The binder covers a surface of a thioredoxin domain-containing protein from Candidatus Lokiarchaeota that runs from exposed strands and a polar turn across to the neighbouring helix. All the structures and effects on binding described here come from prediction, with nothing measured at the bench.

The target sequence is: MVKEITEDELDEYIKTKKIVIADFSAVWCGPCKTLGKILEEKVVPKLENRDDIALVKIDIDKNRGIAEGLQIMSVPTMMFFYKGQRIVFQGENGQNEDRIVGFSPNIDQVIFSLIEQLEKTPEED

The starting minibinder, 79 residues long, is: QEPVRIPNPAMLVKLRQIARELAAEFEDLSDEELFEEVAREYIRLKGGKVDYERFAENQKPRVLRIIRRVRRRLRRRRQ

The predicted pose of the binder on its target:
């Protein structure tokens, strides 16, 4: 089950877990609920033996400080951390992005692609 | 400390999906010809916001590796 946490708990997870997957969400957000179902059905079971990976949900209305600090402008938005550092995605045009904005029906594949990249050399696609 | 930089995982998932579909459809294309089709389809799905020449410059070796891996897998399934 994807644990709902506070911004202070997120800071602690970032410091202590190898990989942190943060799902920024809100109770009024229909697509967030759909995303959460995909995470529960397709991601959580495959991570249950990974104590070094945290998959967490942060409610932006209950945690306004971090939502403002990270400039979370819409939900769902997913951010990723590796060994205490924010992960930045290098896009096809050379642009840098540090989050996935909006609902993605393929979020499970995206998450596992990310984990694979972090645990292998960069040349393996 | 500097952030960790990786290729966009959503981009990779999409490129692999396109490569699988087009490789299965166009078995007679060379890897280079298939790269052209994969790139065109990816750019189309991004609404034309991706310049082909910049995409090829930045992504061609990666996409060719994806294509070769996909084609190897397709041959195994048919054997």
């Amino acid at each position: 089950m994807v644990k709902e946490i506070t911004e202070d708990e997120l800071d602690e997870y970032i410091k202590t877990k190898k990989i942190v997957i943060a799902d920024f969400s809100a109770v009024w957000c229909g697509p967030c609920k759909t995303l959460g179902k995909i995470l529960e059905e397709k991601v959580v079971p495959k991570l249950e033996n990974r104590d070094d990976i945290a998959l967490v949900k942060i409610d932006i209305d209950k945690n306004r400080g971090i939502a403002e600090g990270l400039q979370i402008m819409s939900v769902p938005t997913m951010m990723f951390f590796y060994k205490g550092q924010r992960i930045v995605f290098q896009g096809e045009n050379g642009q840098n992005e540090d989050r996935i904005v909006g609902f993605s029906p393929n979020i499970d594949q995206v998450i596992f692609s990310l984990i694979e990249q972090l645990e292998k050399t960069p040349e393996e696609d | 400390q500097e952030p960790v930089r990786i290729p966009n995982p959503a981009m990779l998932v999409k490129l692999r999906q396109i490569a699988r579909e087009l490789a299965a459809e166009f078995e007679d294309l060379s890897d280079e010809e298939l790269f052209e089709e994969v790139a065109r389809e990816y750019i189309r799905l991004k609404g034309g916001k991706v310049d082909y020449e910049r995409f090829a410059e930045n992504q061609k070796p990666r996409v060719l590796r994806i294509i070769r891996r996909v084609r190897r897998r397709l041959r195994r399934r048919r054997q």

Residues numbered up to 79 here are the binder's, and all higher numbers are the target's. The binder's opening loop pairs backbone to backbone with V88 and Q90, its first helix lies against F89 and the target helix, and its second and third helices gather around E92 and N93. Each step alters the incumbent, the best design so far.

We begin with M11->H and V50->I, and the bond with the target is predicted to be weaker than in the starting design. Both positions, in the first helix and a later loop, still touch E92, and H11 adds a hydrogen bond to it. R69 also gains a salt bridge to E116, but R5 and N8 let go of Q90, and F55 leaves E92. Those losses may outweigh the gains.

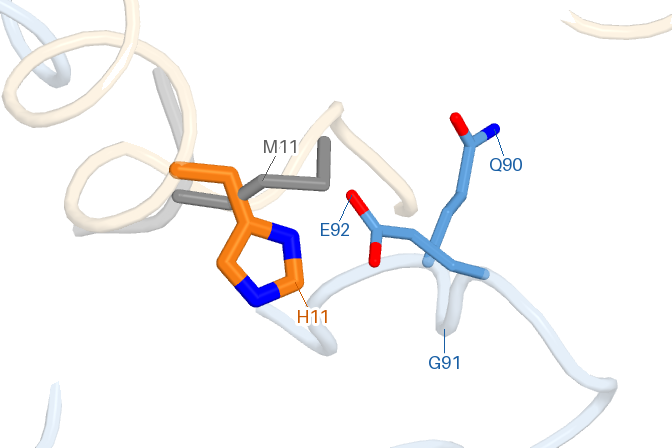
M11->H near target Q90, G91 and E92, with the old side chain gray, the new one orange and the target's residues blue. Each close-up shows one of several predicted models, with close polar atoms joined by dashes; the description keeps to bonds found in a majority of the models.

The L12->S swap is predicted to compromise affinity severely. L12, in the first helix, rests against Q117, and with serine there the complex cannot be placed reliably. A small polar group probably makes a poor substitute for leucine's nonpolar bulk.

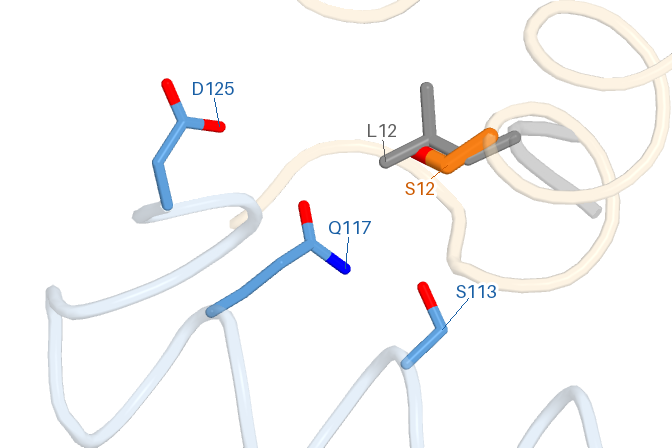
L12->S beside target S113 and Q117.

With R5->V, computed binding parallels the incumbent's. This opening-loop position trades arginine's contact with Q90 for valine's with V88, suggesting that the charge is dispensable here. R5 stays.

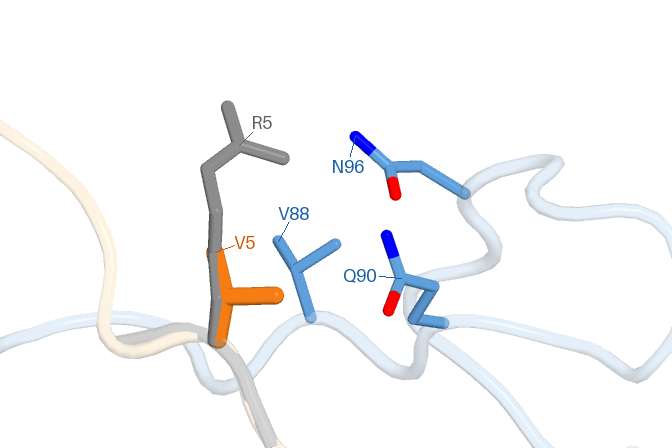
R5->V with target V88, Q90 and N96.

In the variant combining R16->T and F55->K, the modelled bond is weaker. Beforehand, R16 reaches from the first helix to hydrogen-bond with S113, and F55 leans from the third onto E92. Threonine has less reach and lysine lacks the flat ring, but no dependable pose emerges, and either swap could be responsible.

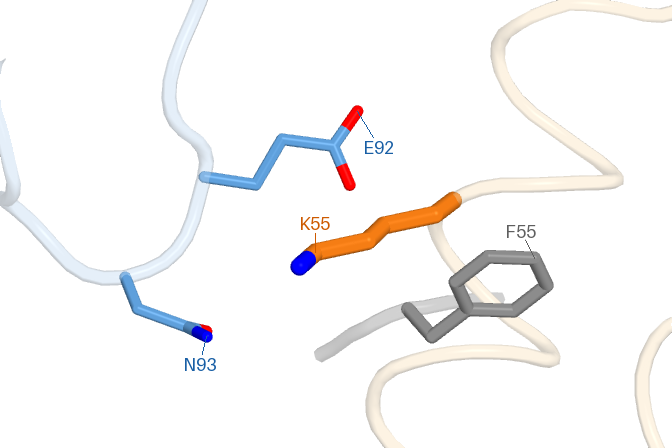
F55->K near target E92 and N93.

Together, K49->Y and N58->Q are expected to leave affinity about unchanged. Loop residue 49 goes from grazing N93 to bonding with it through the backbone. In the third helix, the longer amide at 58 moves its hydrogen bond from the backbone of E92 to that of G94. Neither swap is kept.

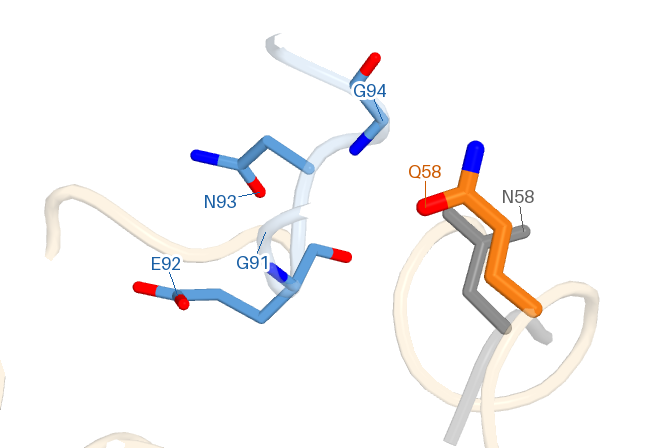
N58->Q alongside the target turn from G91 to G94.

The R54->Y variant's predicted binding roughly matches the incumbent's. From the third helix, arginine touches N93 and bonds to its backbone, whereas tyrosine spreads across E92, N93 and G94 and bonds to the G94 backbone. Meanwhile I6 and P7 lose Q117 and N8 loses its pairing with Q90, perhaps cancelling the benefit. R54 remains.

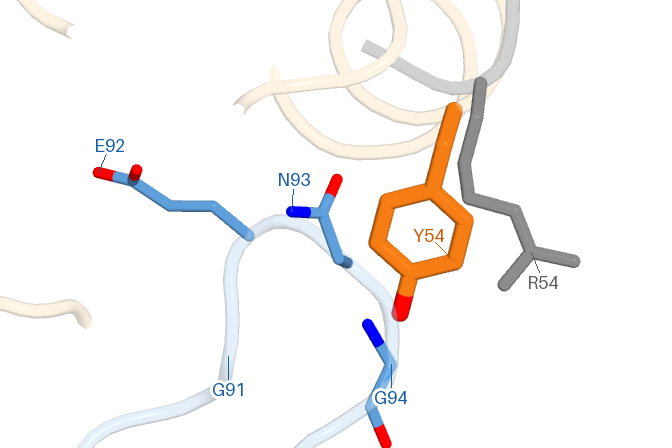
R54->Y with target E92, N93 and G94.

With Q59->H, the bond is predicted to be stronger. Glutamine at this third-helix position rests on E92. Histidine keeps that contact, extends to Q90 and hydrogen-bonds to the G91 backbone, so a flat ring with polar nitrogens appears to suit the turn. Elsewhere R5 meets V88, A10 meets V110 and the D51 backbone bonds to N93. This becomes the incumbent.

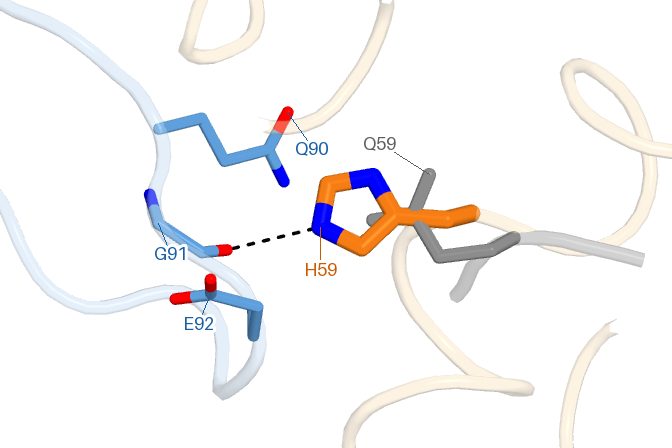
Q59->H beside target Q90, G91 and E92.

The R54->K swap boosts computed affinity and is carried forward. In this background both arginine and lysine simply lie against N93, so the contacts do not explain the gain.

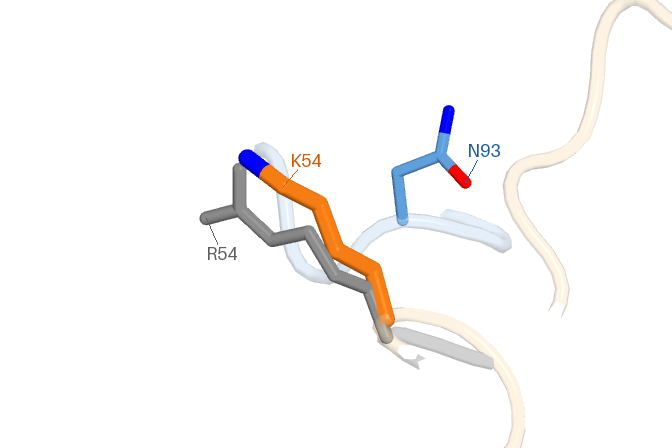
R54->K next to target N93.

With P7->A, modelled binding falls short of the incumbent's. This opening-loop proline only brushes Q90 and Q117, while alanine makes a backbone hydrogen bond to Q117. P9 gains S113, N58 gains contact with Q90 and R16 forms a salt bridge with E116, but R5 loses V88 and its bond to the G94 backbone. The freer loop may settle differently, at a net cost in this setting.

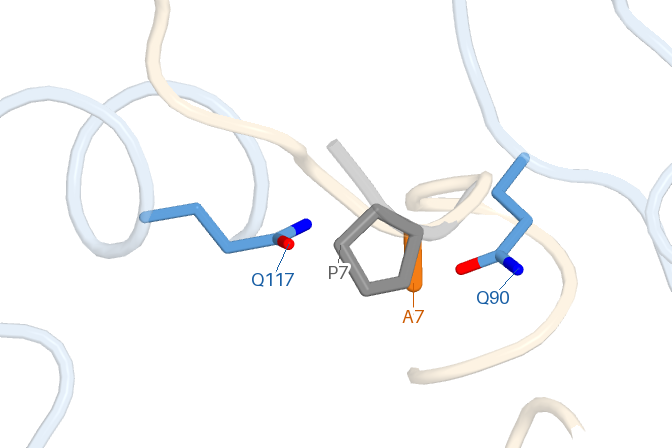
P7->A with target Q90 and Q117.

In the K54->Q variant, the predicted bond is far weaker. Glutamine still touches N93, but the positive charge is gone, and distant R5 loses both Q90 and the G94 backbone. The local contact alone cannot account for so large a drop.

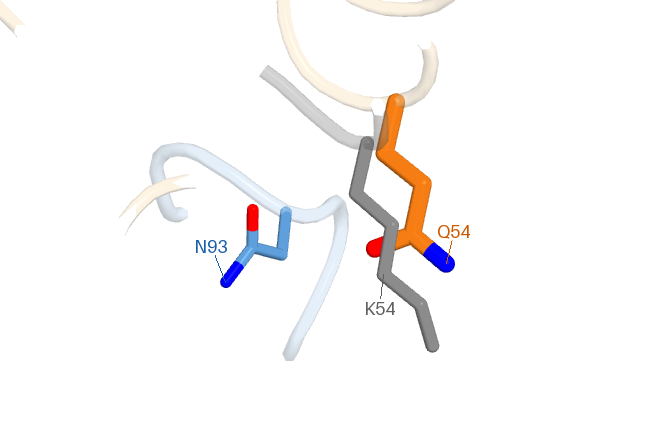
K54->Q next to target N93.

The pair V4->G and K46->R is predicted to boost affinity, giving a new incumbent. Valine in the opening loop touches Y82 and pairs with the V88 backbone, whereas glycine makes no lasting contact. R5 and I6 also release V88, and I6 leaves I87. In the second helix, R46 keeps lysine's salt bridge to E92 and also lies against that residue. Either swap could supply the gain, but the pairing with V88 seems expendable.

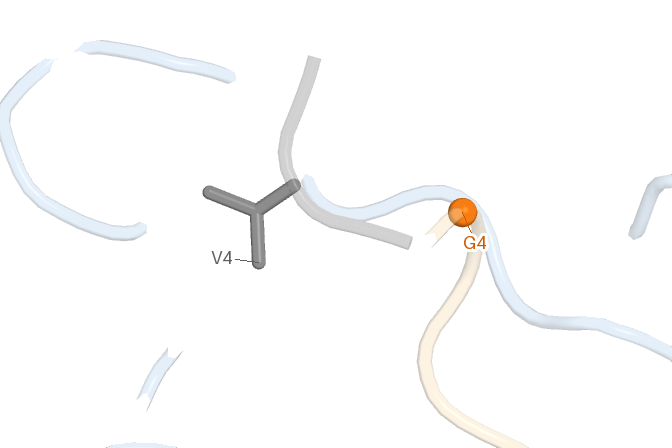
V4->G, with the old binder laid onto the new pose and no target residue close enough to be drawn.

With P9->F and N58->D, computed binding drops far below the incumbent's. P9, at the start of the first helix, nestles among F89, V110 and L114, while N58 now bonds to Q90 and touches G94. The variant has no trustworthy pose. Phenylalanine may overfill the hydrophobic patch, or aspartate may be unwelcome near the acidic E92.

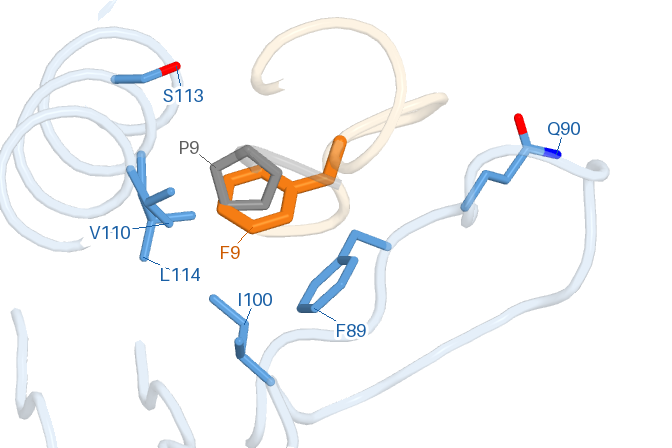
P9->F among target F89, I100, V110 and L114.

In the K54->E variant, the bond is expected to be weaker. The N93 contact survives, and a negative charge near E92 is a plausible cost. Yet neutral glutamine fell further against its incumbent and tyrosine matched arginine, so charge alone does not explain this position.

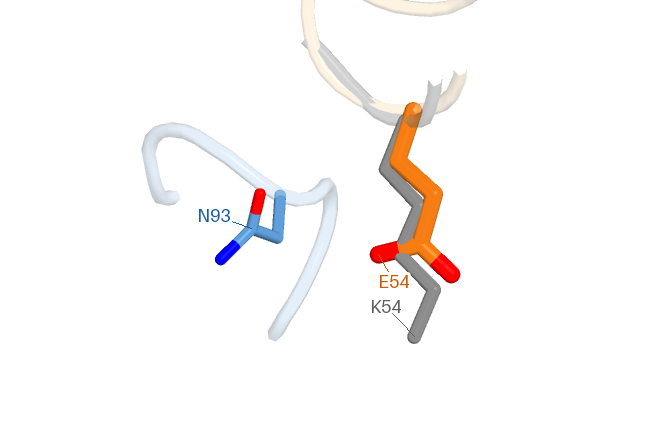
K54->E next to target N93.

The N58->Y swap largely spares predicted affinity. Tyrosine gives up asparagine's hydrogen bond to Q90 but covers Q90, N93 and G94, apparently an even exchange. N58 stays.

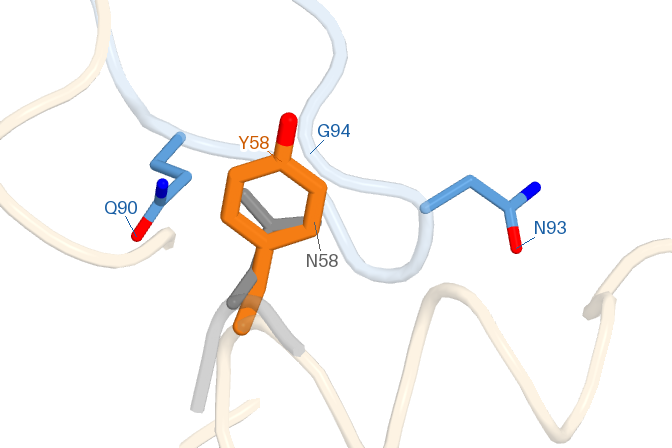
N58->Y with target Q90, N93 and G94.

With L12->V and K54->W, modelled binding is far poorer than the incumbent's. The shorter valine loses Q117 and only skims S113. Tryptophan expands from lysine's N93 contact to Q90, E92 and G94, while F55 loses E92 and N58 loses Q90 and G94. The large ring may crowd out its neighbours, though the earlier serine result makes losing L12 suspect too.

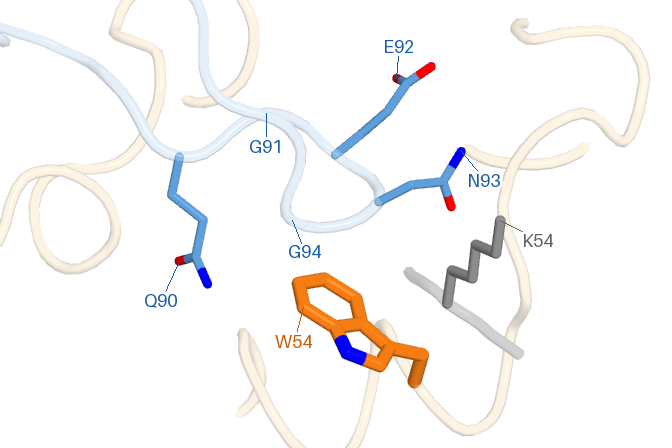
K54->W alongside the target stretch from Q90 to G94.

In the Q17->E variant, the bond is predicted to be about as strong as the incumbent's. This first-helix glutamine scarcely reaches N106, and glutamate finds no regular partner, as one might expect at the rim. R62 gains a hydrogen bond to Q90 while R46 sits less closely on E92. The swap is not kept.

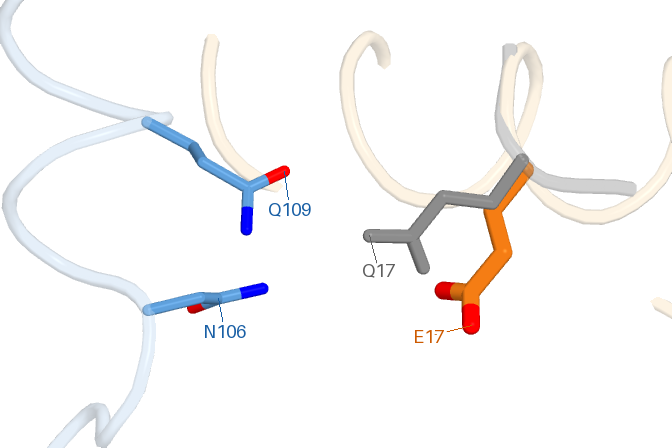
Q17->E near target N106 and Q109.

Combining E2->L with M11->A sharply compromises computed affinity. Leucine brings a previously unengaged opening-loop position onto Y82, but alanine hardly reaches E92, which methionine covers. Losing that cover is a plausible cause, although the pair does not separate the two effects.

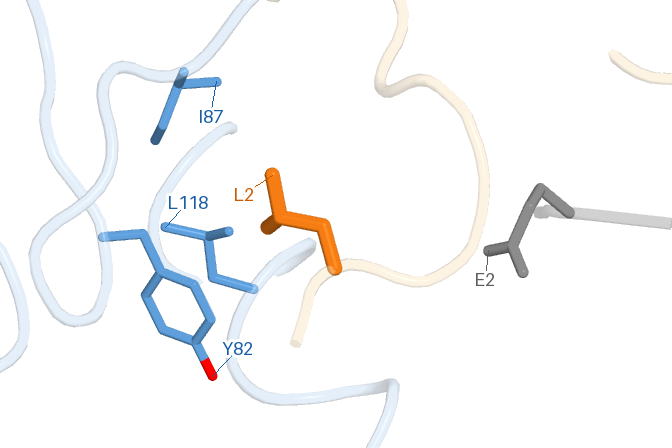
E2->L near target Y82, I87 and L118, with the old binder laid onto the new pose.

With Q1->L and P7->A, predicted binding outperforms the incumbent's, and both swaps are kept. The terminal glutamine has no steady partner, whereas leucine settles against the aromatic Y82. Position 7 exchanges proline's contact with Q117 for a backbone hydrogen bond, N8 meets F89, and P9 extends to I100 and S113. P7->A hurt on its own earlier, but G4 and R46 have arrived since, so the credit cannot go to L1 alone.

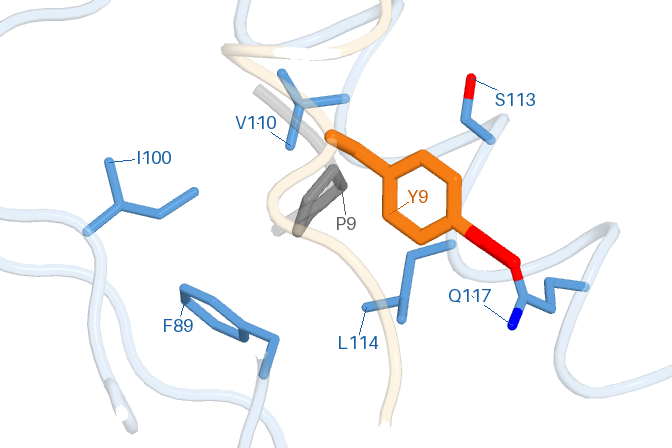
P9->Y among target F89, I100, V110 and L114.



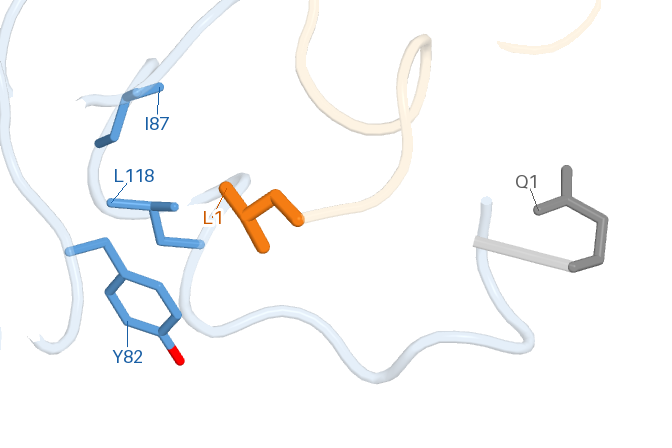
Q1->L near target Y82, I87 and L118, with the old binder laid onto the new pose.

Just before that swap pair, and on the incumbent it replaces, P9->Y with R46->N gives a far weaker predicted bond and no reliable pose. Tyrosine puts a large ring where proline fits among F89, V110 and L114, and neutral asparagine cannot keep arginine's salt bridge to E92. Either could be costly.

The best design overall carries Q1->L, V4->G, P7->A, K46->R, R54->K and Q59->H. It is predicted to bind far better than the start, with a confidently modelled interface.

Its sequence is: LEPGRIANPAMLVKLRQIARELAAEFEDLSDEELFEEVAREYIRLRGGKVDYEKFAENHKPRVLRIIRRVRRRLRRRRQ

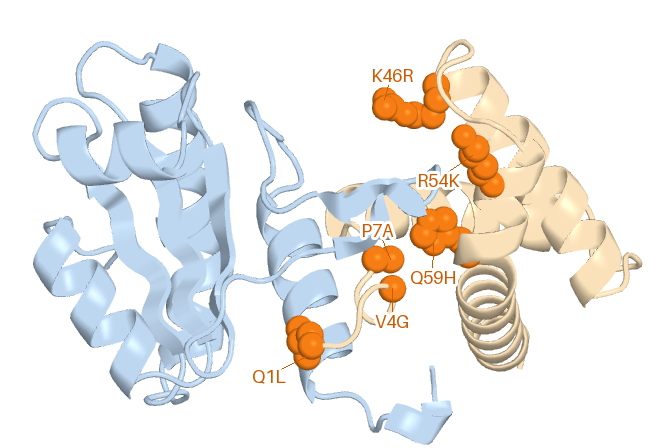
The whole final complex, with the target pale blue, the binder pale orange and side chains that differ from the start as orange spheres.

For this target, the predictions favor a compact proline at binder position 9 in the patch formed by F89, I100, V110 and L114, flanked by nonpolar I6, L12 and V13. The backbones of I6 and N8 pair with Q90, R16 reaches S113 and E116, and L1 covers Y82. Around E92, they favor the bulk of M11 and F55, a hydrogen bond from Y42 and a positive charge at 46, with histidine at 59 against Q90 and G91 and lysine at 54 beside N93. Positions 5, 17 and 58 tolerate some change. They disfavor serine at 12 and glutamine or glutamate at 54, and, on the less certain evidence of paired swaps, aromatic rings at 9 and shorter side chains at 11, 12, 16 or 46.